The target is a bacterial type II toxin-antitoxin system toxin of the RelE/ParE family.

Target sequence: MSSRYTIRLTRNADKDLTRLRNLRAQAADALLQLQENPQAGHTLVGSLSGVRSLAFALQGRAYRAAYVVLEEEQTCLLFLVGPRENFYDKAKRRYKALQRQA

Starting sequence of the 92-residue minibinder: MTVAEHFKLVKKASKYFANNPGASRQDAMNTLKFAMRQAQRHGSEELYGLAGFLYYMLAEGDSRAEFKKVVKDLEPYIDEMIAKYEKLELQQ

Here is the predicted structure of the unmutated complex.
Amino acid sequence: MSSRYTIRLTRNADKDLTRLRNLRAQAADALLQLQENPQAGHTLVGSLSGVRSLAFALQGRAYRAAYVVLEEEQTCLLFLVGPRENFYDKAKRRYKALQRQA
Amino acid sequence: MTVAEHFKLVKKASKYFANNPGASRQDAMNTLKFAMRQAQRHGSEELYGLAGFLYYMLAEGDSRAEFKKVVKDLEPYIDEMIAKYEKLELQQ
């Protein structure tokens, strides 16, 4: 029996979900798939090597979540949730900040 | 084609779509998918990751403008990979 992965959010990702207001529950539902399939998001490149991006839709609009898989902890650490516009650039800035705090 | 030549192909095809409003999204996707398959044959994780990322941007409906911004941002990485693989291939 495989264990489910834990979904953990950084403070900033938690704030991202809060900003979605009435869409927060739908976003959380889309993110739950990561519990069973942490590789559902596709890998990113360059300075984001090691990061995965999960695409999903909220009310017909394109959203993405950036996360890393912490295999030893069986955890998906989400550090950005937002619309697809400028997502890659935002992910780079947040990932760099996340790496400094580690 | 060498891995370095495939990185050049990815760069060329991506920049062409990014900079030409009439360019076919499907043609760019086809070229990127071809590069993904070649990456698997050559065992290049870097080529697979790059081509796959760009492929999925287009397949998931990202605008030409967003794709252009990402290609411009990735250009130094692509150039680094070209140089890396050219050096490795000369050492063969």

All structures and binding outcomes described here come from computation rather than experiment.

Applied to the starting design, which is the initial parent sequence, Leu50Pro/Phe53Glu is predicted to disfavor binding. In binder helix 3, Phe53 rests against target Leu44, Val45 and Tyr88, while Leu50 grazes target Val45. The variant cannot be placed reliably on the target. Proline may distort the helix, and glutamate brings a charge to a nonpolar surface, but their effects cannot be separated. Neither is kept.

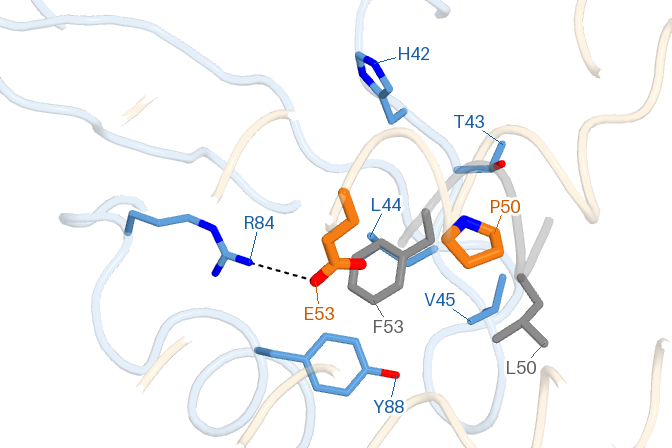
Leu50Pro/Phe53Glu, with old side chains in gray, new ones in orange and target residues, including Leu44, Val45 and Tyr88, in blue. Each close-up shows one of several predicted models, with close polar atoms joined by dashes; a bond that most other predictions lack is treated as absent in the text.

The main point about Ser14Ala is that it leaves the predicted interaction essentially alone. The position lies in binder helix 1, where neither serine nor alanine makes lasting contact with the target, so the lost hydroxyl has no evident role in binding. The parent sequence keeps Ser14.

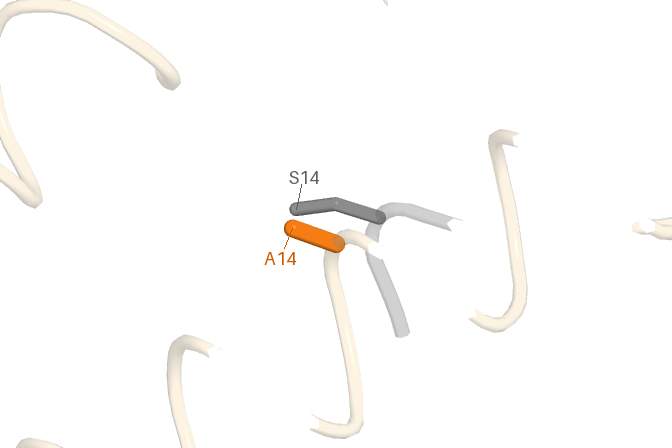
Ser14Ala, with no target residue near enough to be drawn.

When Tyr56Asn is applied, binding is expected to weaken. The ring of Tyr56, in binder helix 3, lies against target His42, and with asparagine no dependable bound arrangement emerges. A short amide is probably a poor substitute for a broad aromatic face beside the histidine. Tyr56 stays.

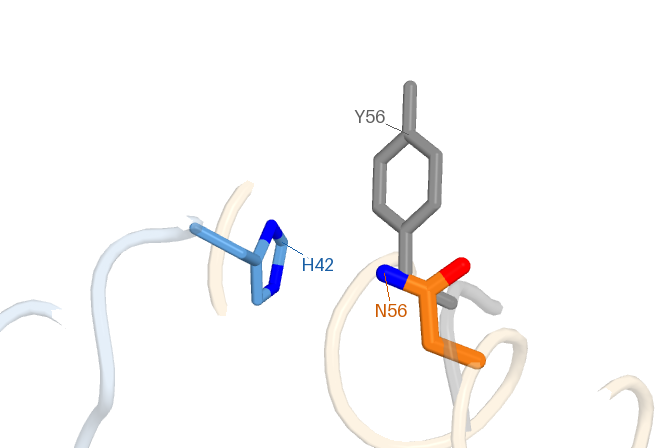
Tyr56Asn beside target His42.

For the Phe53Ser variant, the computed verdict is a roughly equivalent binder. Serine gives up the phenylalanine's packing against target Leu44, Val45 and Tyr88 and only skims target His42, Thr43 and Leu44. Elsewhere, binder Asp73 gains a hydrogen bond to target Tyr88, which may offset the loss. The replacement is not carried forward.

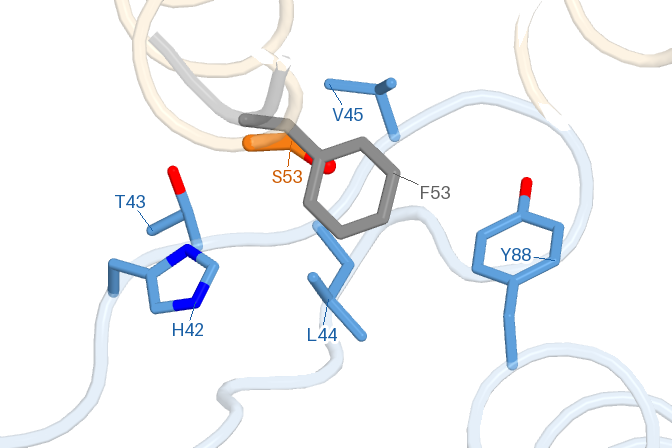
Phe53Ser with target His42, Thr43, Leu44, Val45 and Tyr88.

Carrying Glu66Thr, the binder is predicted to engage the target less readily. Glu66, in binder helix 4, forms a hydrogen bond with the backbone of target Asn86, whereas the variant has no well-defined binding mode. Threonine may be too short to reach that backbone, and its branching is generally less suited to a helix. Glu66 is retained.

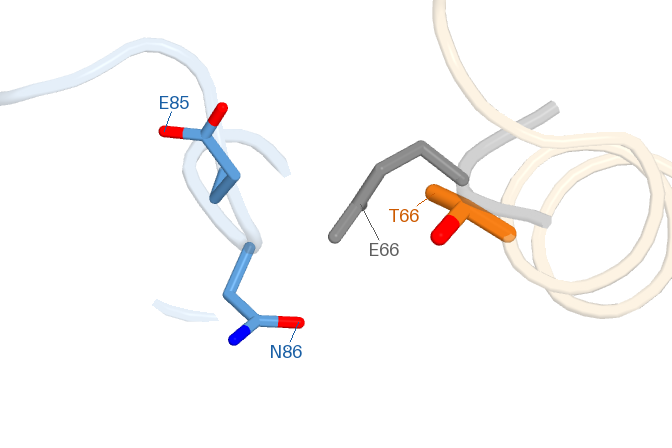
Glu66Thr near target Glu85 and Asn86.

Once Ala65Glu is made, the modelled binder holds the target about as tightly as the parent sequence does. Although it adjoins Glu66 in binder helix 4, position 65 has no persistent target contact with either side chain. The added charge finds no partner across the interface and is not adopted.

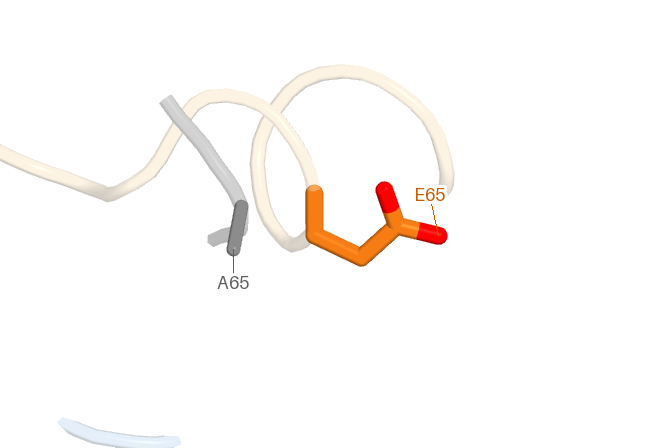
Ala65Glu, with no target residue within drawing distance.

Introduced into the parent sequence, Glu60Trp/Gly61Asp disfavors predicted binding. Glu60, at the end of binder helix 3, forms a salt bridge with target Arg64, and both it and the loop residue Gly61 make backbone hydrogen bonds to target Arg84. The variant's placement is uncertain. Tryptophan cannot supply the charge pair, and aspartate may restrict the loop, so either could be responsible. Both are discarded.

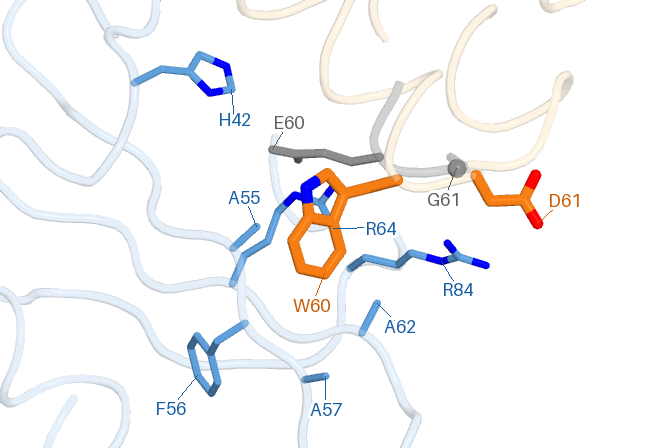
Glu60Trp/Gly61Asp among target residues including His42, Ala55, Arg64 and Arg84.

The key observation for Glu66Leu is that it weakens the modelled interaction. A leucine side chain cannot accept the hydrogen bond from the backbone of target Asn86, and no reliable complex is obtained. Leucine suits helices well, so its shared outcome with threonine suggests that losing the long, acidic side chain matters more than helix preference. The parent sequence is unchanged.

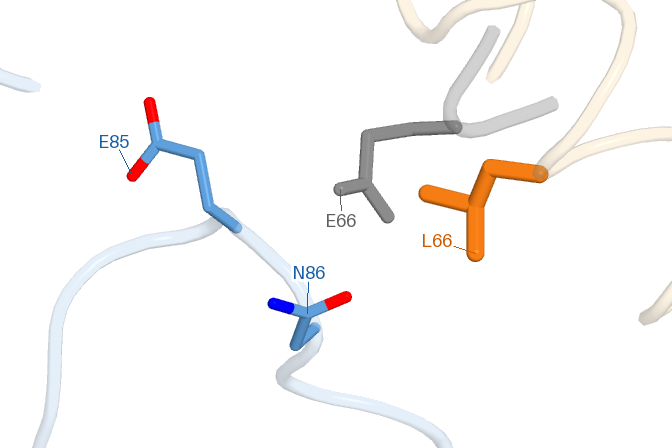
Glu66Leu near target Glu85 and Asn86.

When Phe53Trp/Asp62Glu is applied, binding is expected to strengthen greatly. Trp53 preserves the contacts with target Leu44, Val45 and Tyr88 and also reaches target Leu48. Binder Met57 now meets target Tyr88, and binder Tyr77 meets target Val45. In the binder loop, Glu62 keeps the salt bridge to target Arg64 but loses the aspartate's charge pairing and packing with target Arg84. The larger indole plausibly fills the nonpolar patch better, although this variant alone cannot apportion the gain. It becomes the parent sequence.

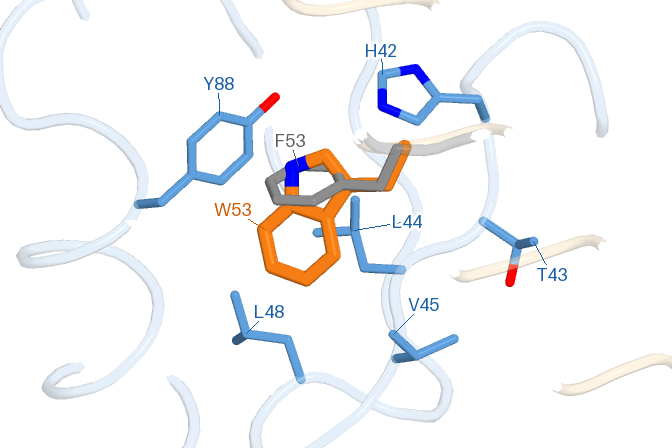
Phe53Trp with target residues including Leu44, Val45, Leu48 and Tyr88.

The Leu50Trp variant is computed to be a severely impaired binder. In the new parent sequence, Leu50 sits against target Val45, and tryptophan extends this contact to target Gly46. Binder Asp73 and Tyr77 also gain packing with target Tyr88 and Ser47, respectively. However, binder Met57 leaves target Tyr88, Glu62 loses its salt bridge to target Arg64, and Lys69 loses its hydrogen bond to target Asn86. The bulky ring may shift the binder, adding local contact at the expense of the wider interface. Leu50 is kept.

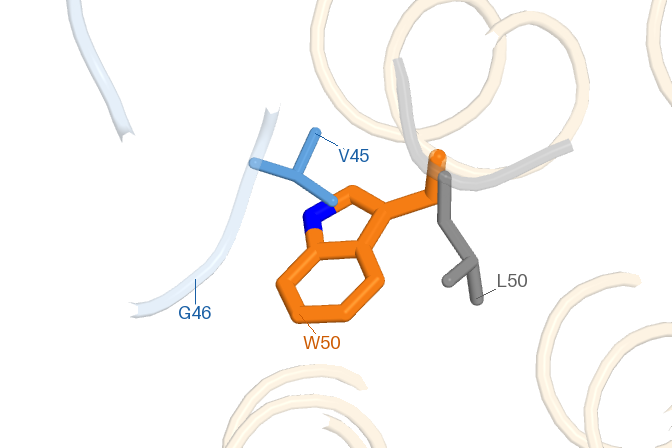
Leu50Trp beside target Val45 and Gly46.

With Gly61Thr, the binder is predicted to associate less readily with the target. The glycine's backbone hydrogen bond to target Arg84 gives way to a glancing contact, although binder Glu62 gains a salbridge-forming position against that arginine. Glycine allows backbone angles that threonine resists, which may matter in this loop. The parent sequence retains Gly61.

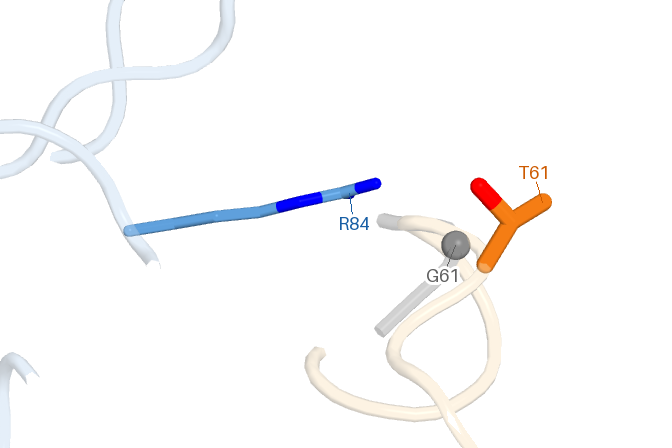
Gly61Thr beside target Arg84.

Once Glu60Gln is made, the predicted grip is looser than that of the parent sequence. Glutamine maintains the backbone hydrogen bond to target Arg84, but the salt bridge to target Arg64 becomes a hydrogen bond. Because the two side chains are nearly the same size, the comparison suggests that the negative charge itself is valuable. Glu60 stays.

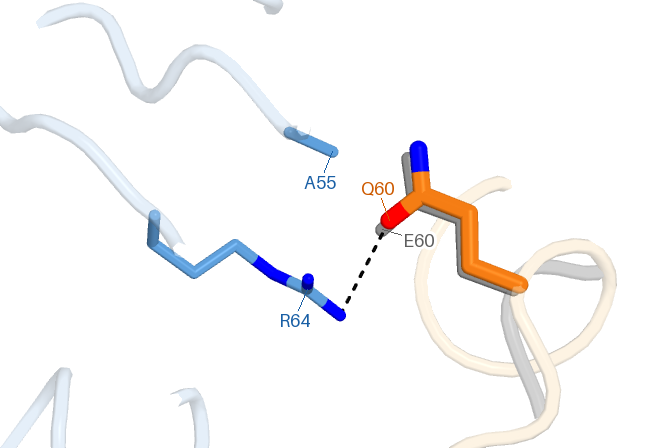
Glu60Gln with target Ala55 and Arg64.

Applied to the parent sequence, Glu62Ala/Leu74Met strongly disfavors computed binding. Beforehand, Glu62 pairs with target Arg64, and Leu74 in binder helix 4 lies against target Val45. Afterwards, there is no trustworthy bound structure. Alanine removes a charge, while methionine exchanges a branched side chain for a more flexible one. Neither replacement is tested alone, and neither is carried forward.

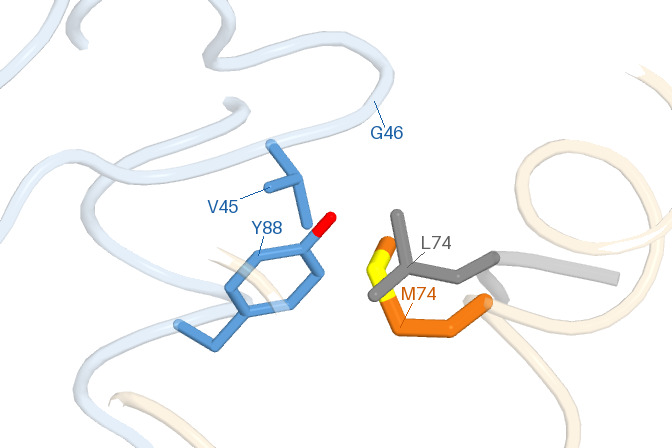
Leu74Met with target Val45, Gly46 and Tyr88.

The notable feature of Asp73Ser is that it leaves the predicted interaction much as it was. Asp73, in binder helix 4, both packs and forms a salt bridge with target Lys92, and serine substitutes a hydrogen bond to the same lysine. A neutral polar contact therefore seems sufficient here. With no clear gain, the parent sequence keeps Asp73.

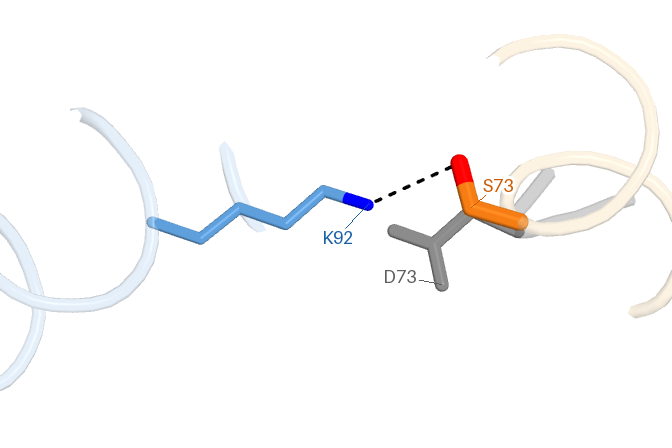
Asp73Ser beside target Lys92.

When Gly49Tyr/Glu60Ile is introduced, binding is expected to weaken sharply. Gly49, in binder helix 3, only brushes target Thr43 and Val45, whereas tyrosine settles against Thr43. Ile60 retains the backbone hydrogen bond to target Arg84 but cannot pair with target Arg64. Binder Trp53 and Met57 also separate from target Leu48 and Tyr88, respectively, and binder Gly61 loses its bond to target Arg84. The missing charge probably contributes, as with Glu60Gln, though added bulk at position 49 may too. The variant is set aside.

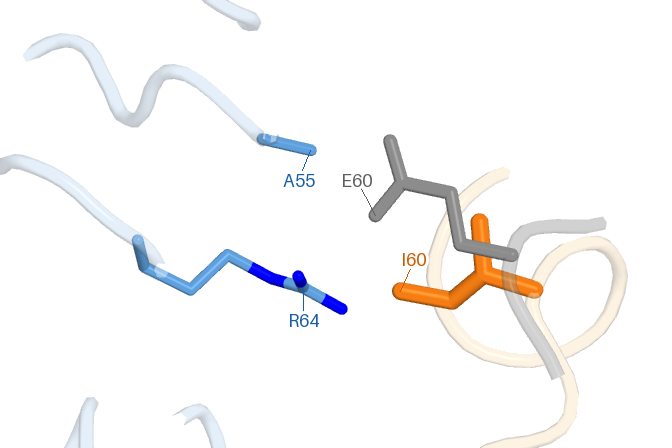
Glu60Ile with target Ala55 and Arg64.

For Glu62Asp, the computed verdict is a much improved binder. Both acids form a salt bridge from the binder loop to target Arg64, so the contacts do not explain the gain. This variant becomes the parent sequence. Because it restores the original Asp62, only Phe53Trp now separates it from the start, and the earlier improvement can be assigned to the tryptophan.

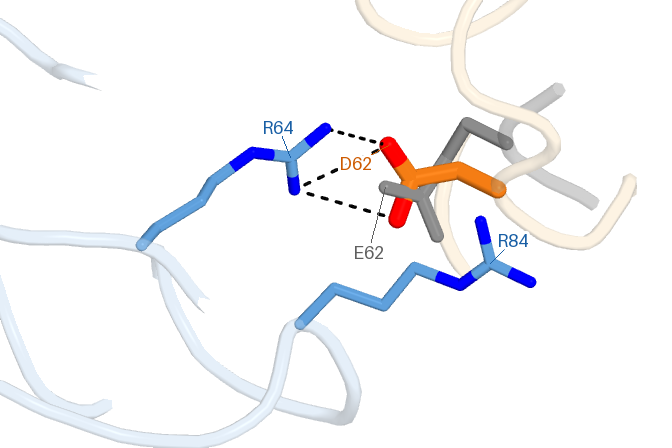
Glu62Asp with target Arg64 and Arg84.

Bearing Gly61Ala, the binder is predicted to engage the target far less readily. In this parent sequence Gly61 makes only marginal contact with target Arg84, as does alanine. The differences lie elsewhere: binder Asp62 gains a salt bridge to target Arg84, while Trp53 loses target Leu48 and Met57 loses target Tyr88. Even a methyl group may reshape the loop enough to disturb packing along helix 3. Gly61 is retained.

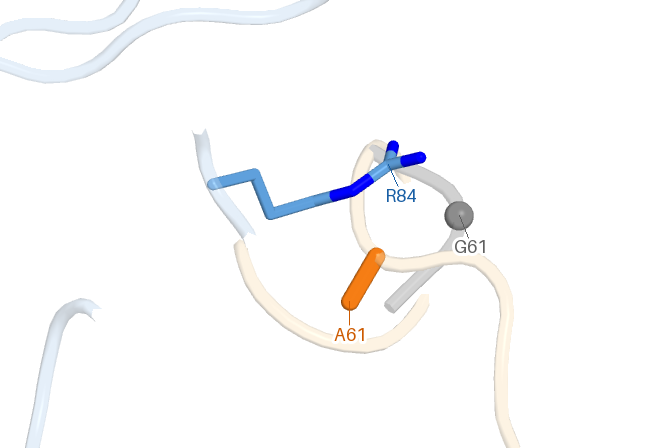
Gly61Ala beside target Arg84.

Once Leu50Arg/Glu60Leu is made, the modelled hold on the target is far looser than that of the parent sequence. Arginine puts a charge where Leu50 meets target Val45, and leucine removes the charge with which Glu60 pairs with target Arg64. No convincing complex results. Both replacements appear mismatched to their surroundings, but their shares of the loss are unknown. Neither is adopted.

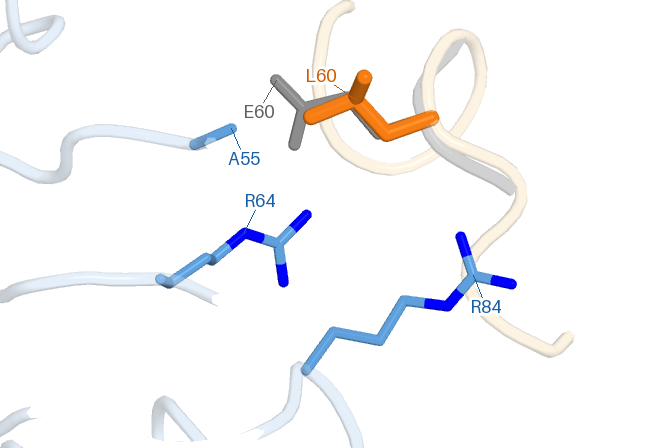
Glu60Leu, with the variant overlaid on the earlier design's pose, near target Ala55, Arg64 and Arg84.

Applied to the current parent sequence, Tyr56Asn is predicted to disfavor binding strongly. Asparagine scarcely reaches target His42, against which the tyrosine rests. Binder Tyr48 picks up contact with that histidine and binder Asp62 pairs with target Arg84, but binder Lys69 loses its hydrogen bond to target Asn86. These rearrangements apparently cannot make up for the aromatic ring, and Tyr56 is kept.

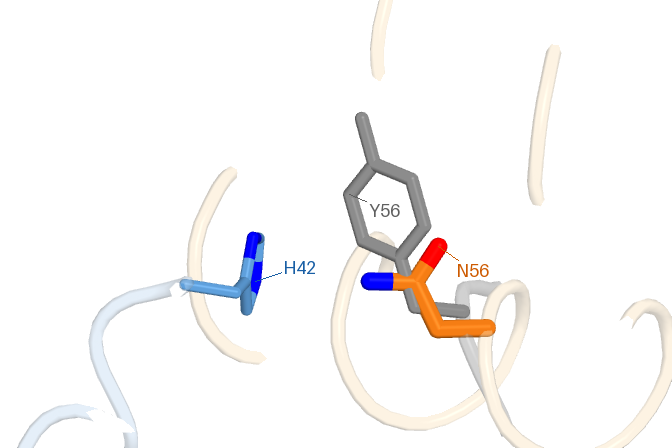
Tyr56Asn next to target His42.

The best design overall is the starting sequence with the single replacement Phe53Trp. It is predicted to bind far better than the start, and its interface is modelled with confidence.

Final sequence: MTVAEHFKLVKKASKYFANNPGASRQDAMNTLKFAMRQAQRHGSEELYGLAGWLYYMLAEGDSRAEFKKVVKDLEPYIDEMIAKYEKLELQQ

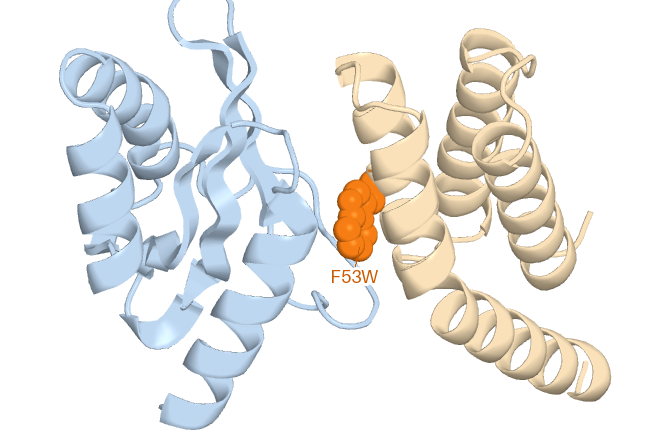
The final complex, with the target in pale blue, the binder in pale orange and the side chain changed by Phe53Trp as orange spheres.

The predictions favor a binder that covers the nonpolar patch formed by target Leu44, Val45, Leu48 and Tyr88. Tryptophan is the best residue tried at binder position 53, where it touches this whole patch as well as target His42. Around it, binder Leu50 and Tyr77 cover target Val45, binder Met57 and Val70 meet target Tyr88, and binder Tyr56 supplies an aromatic face for target His42.

Among the binder's polar and loop positions, the predictions favor glutamate at 60 and aspartate at 62, both paired with target Arg64, with glycine between them. Glutamate is also preferred at 66, though this is tested only in the starting design. Binder Lys69, which is never varied, engages target Asn86 and Asp89, while position 73 accepts aspartate or serine opposite target Lys92. Changes to avoid are neutralizing Glu60, adding a side chain at Gly61, exchanging Tyr56 for a small polar residue and enlarging Leu50 to tryptophan. New contacts tend to bring no predicted benefit when established ones are lost in exchange.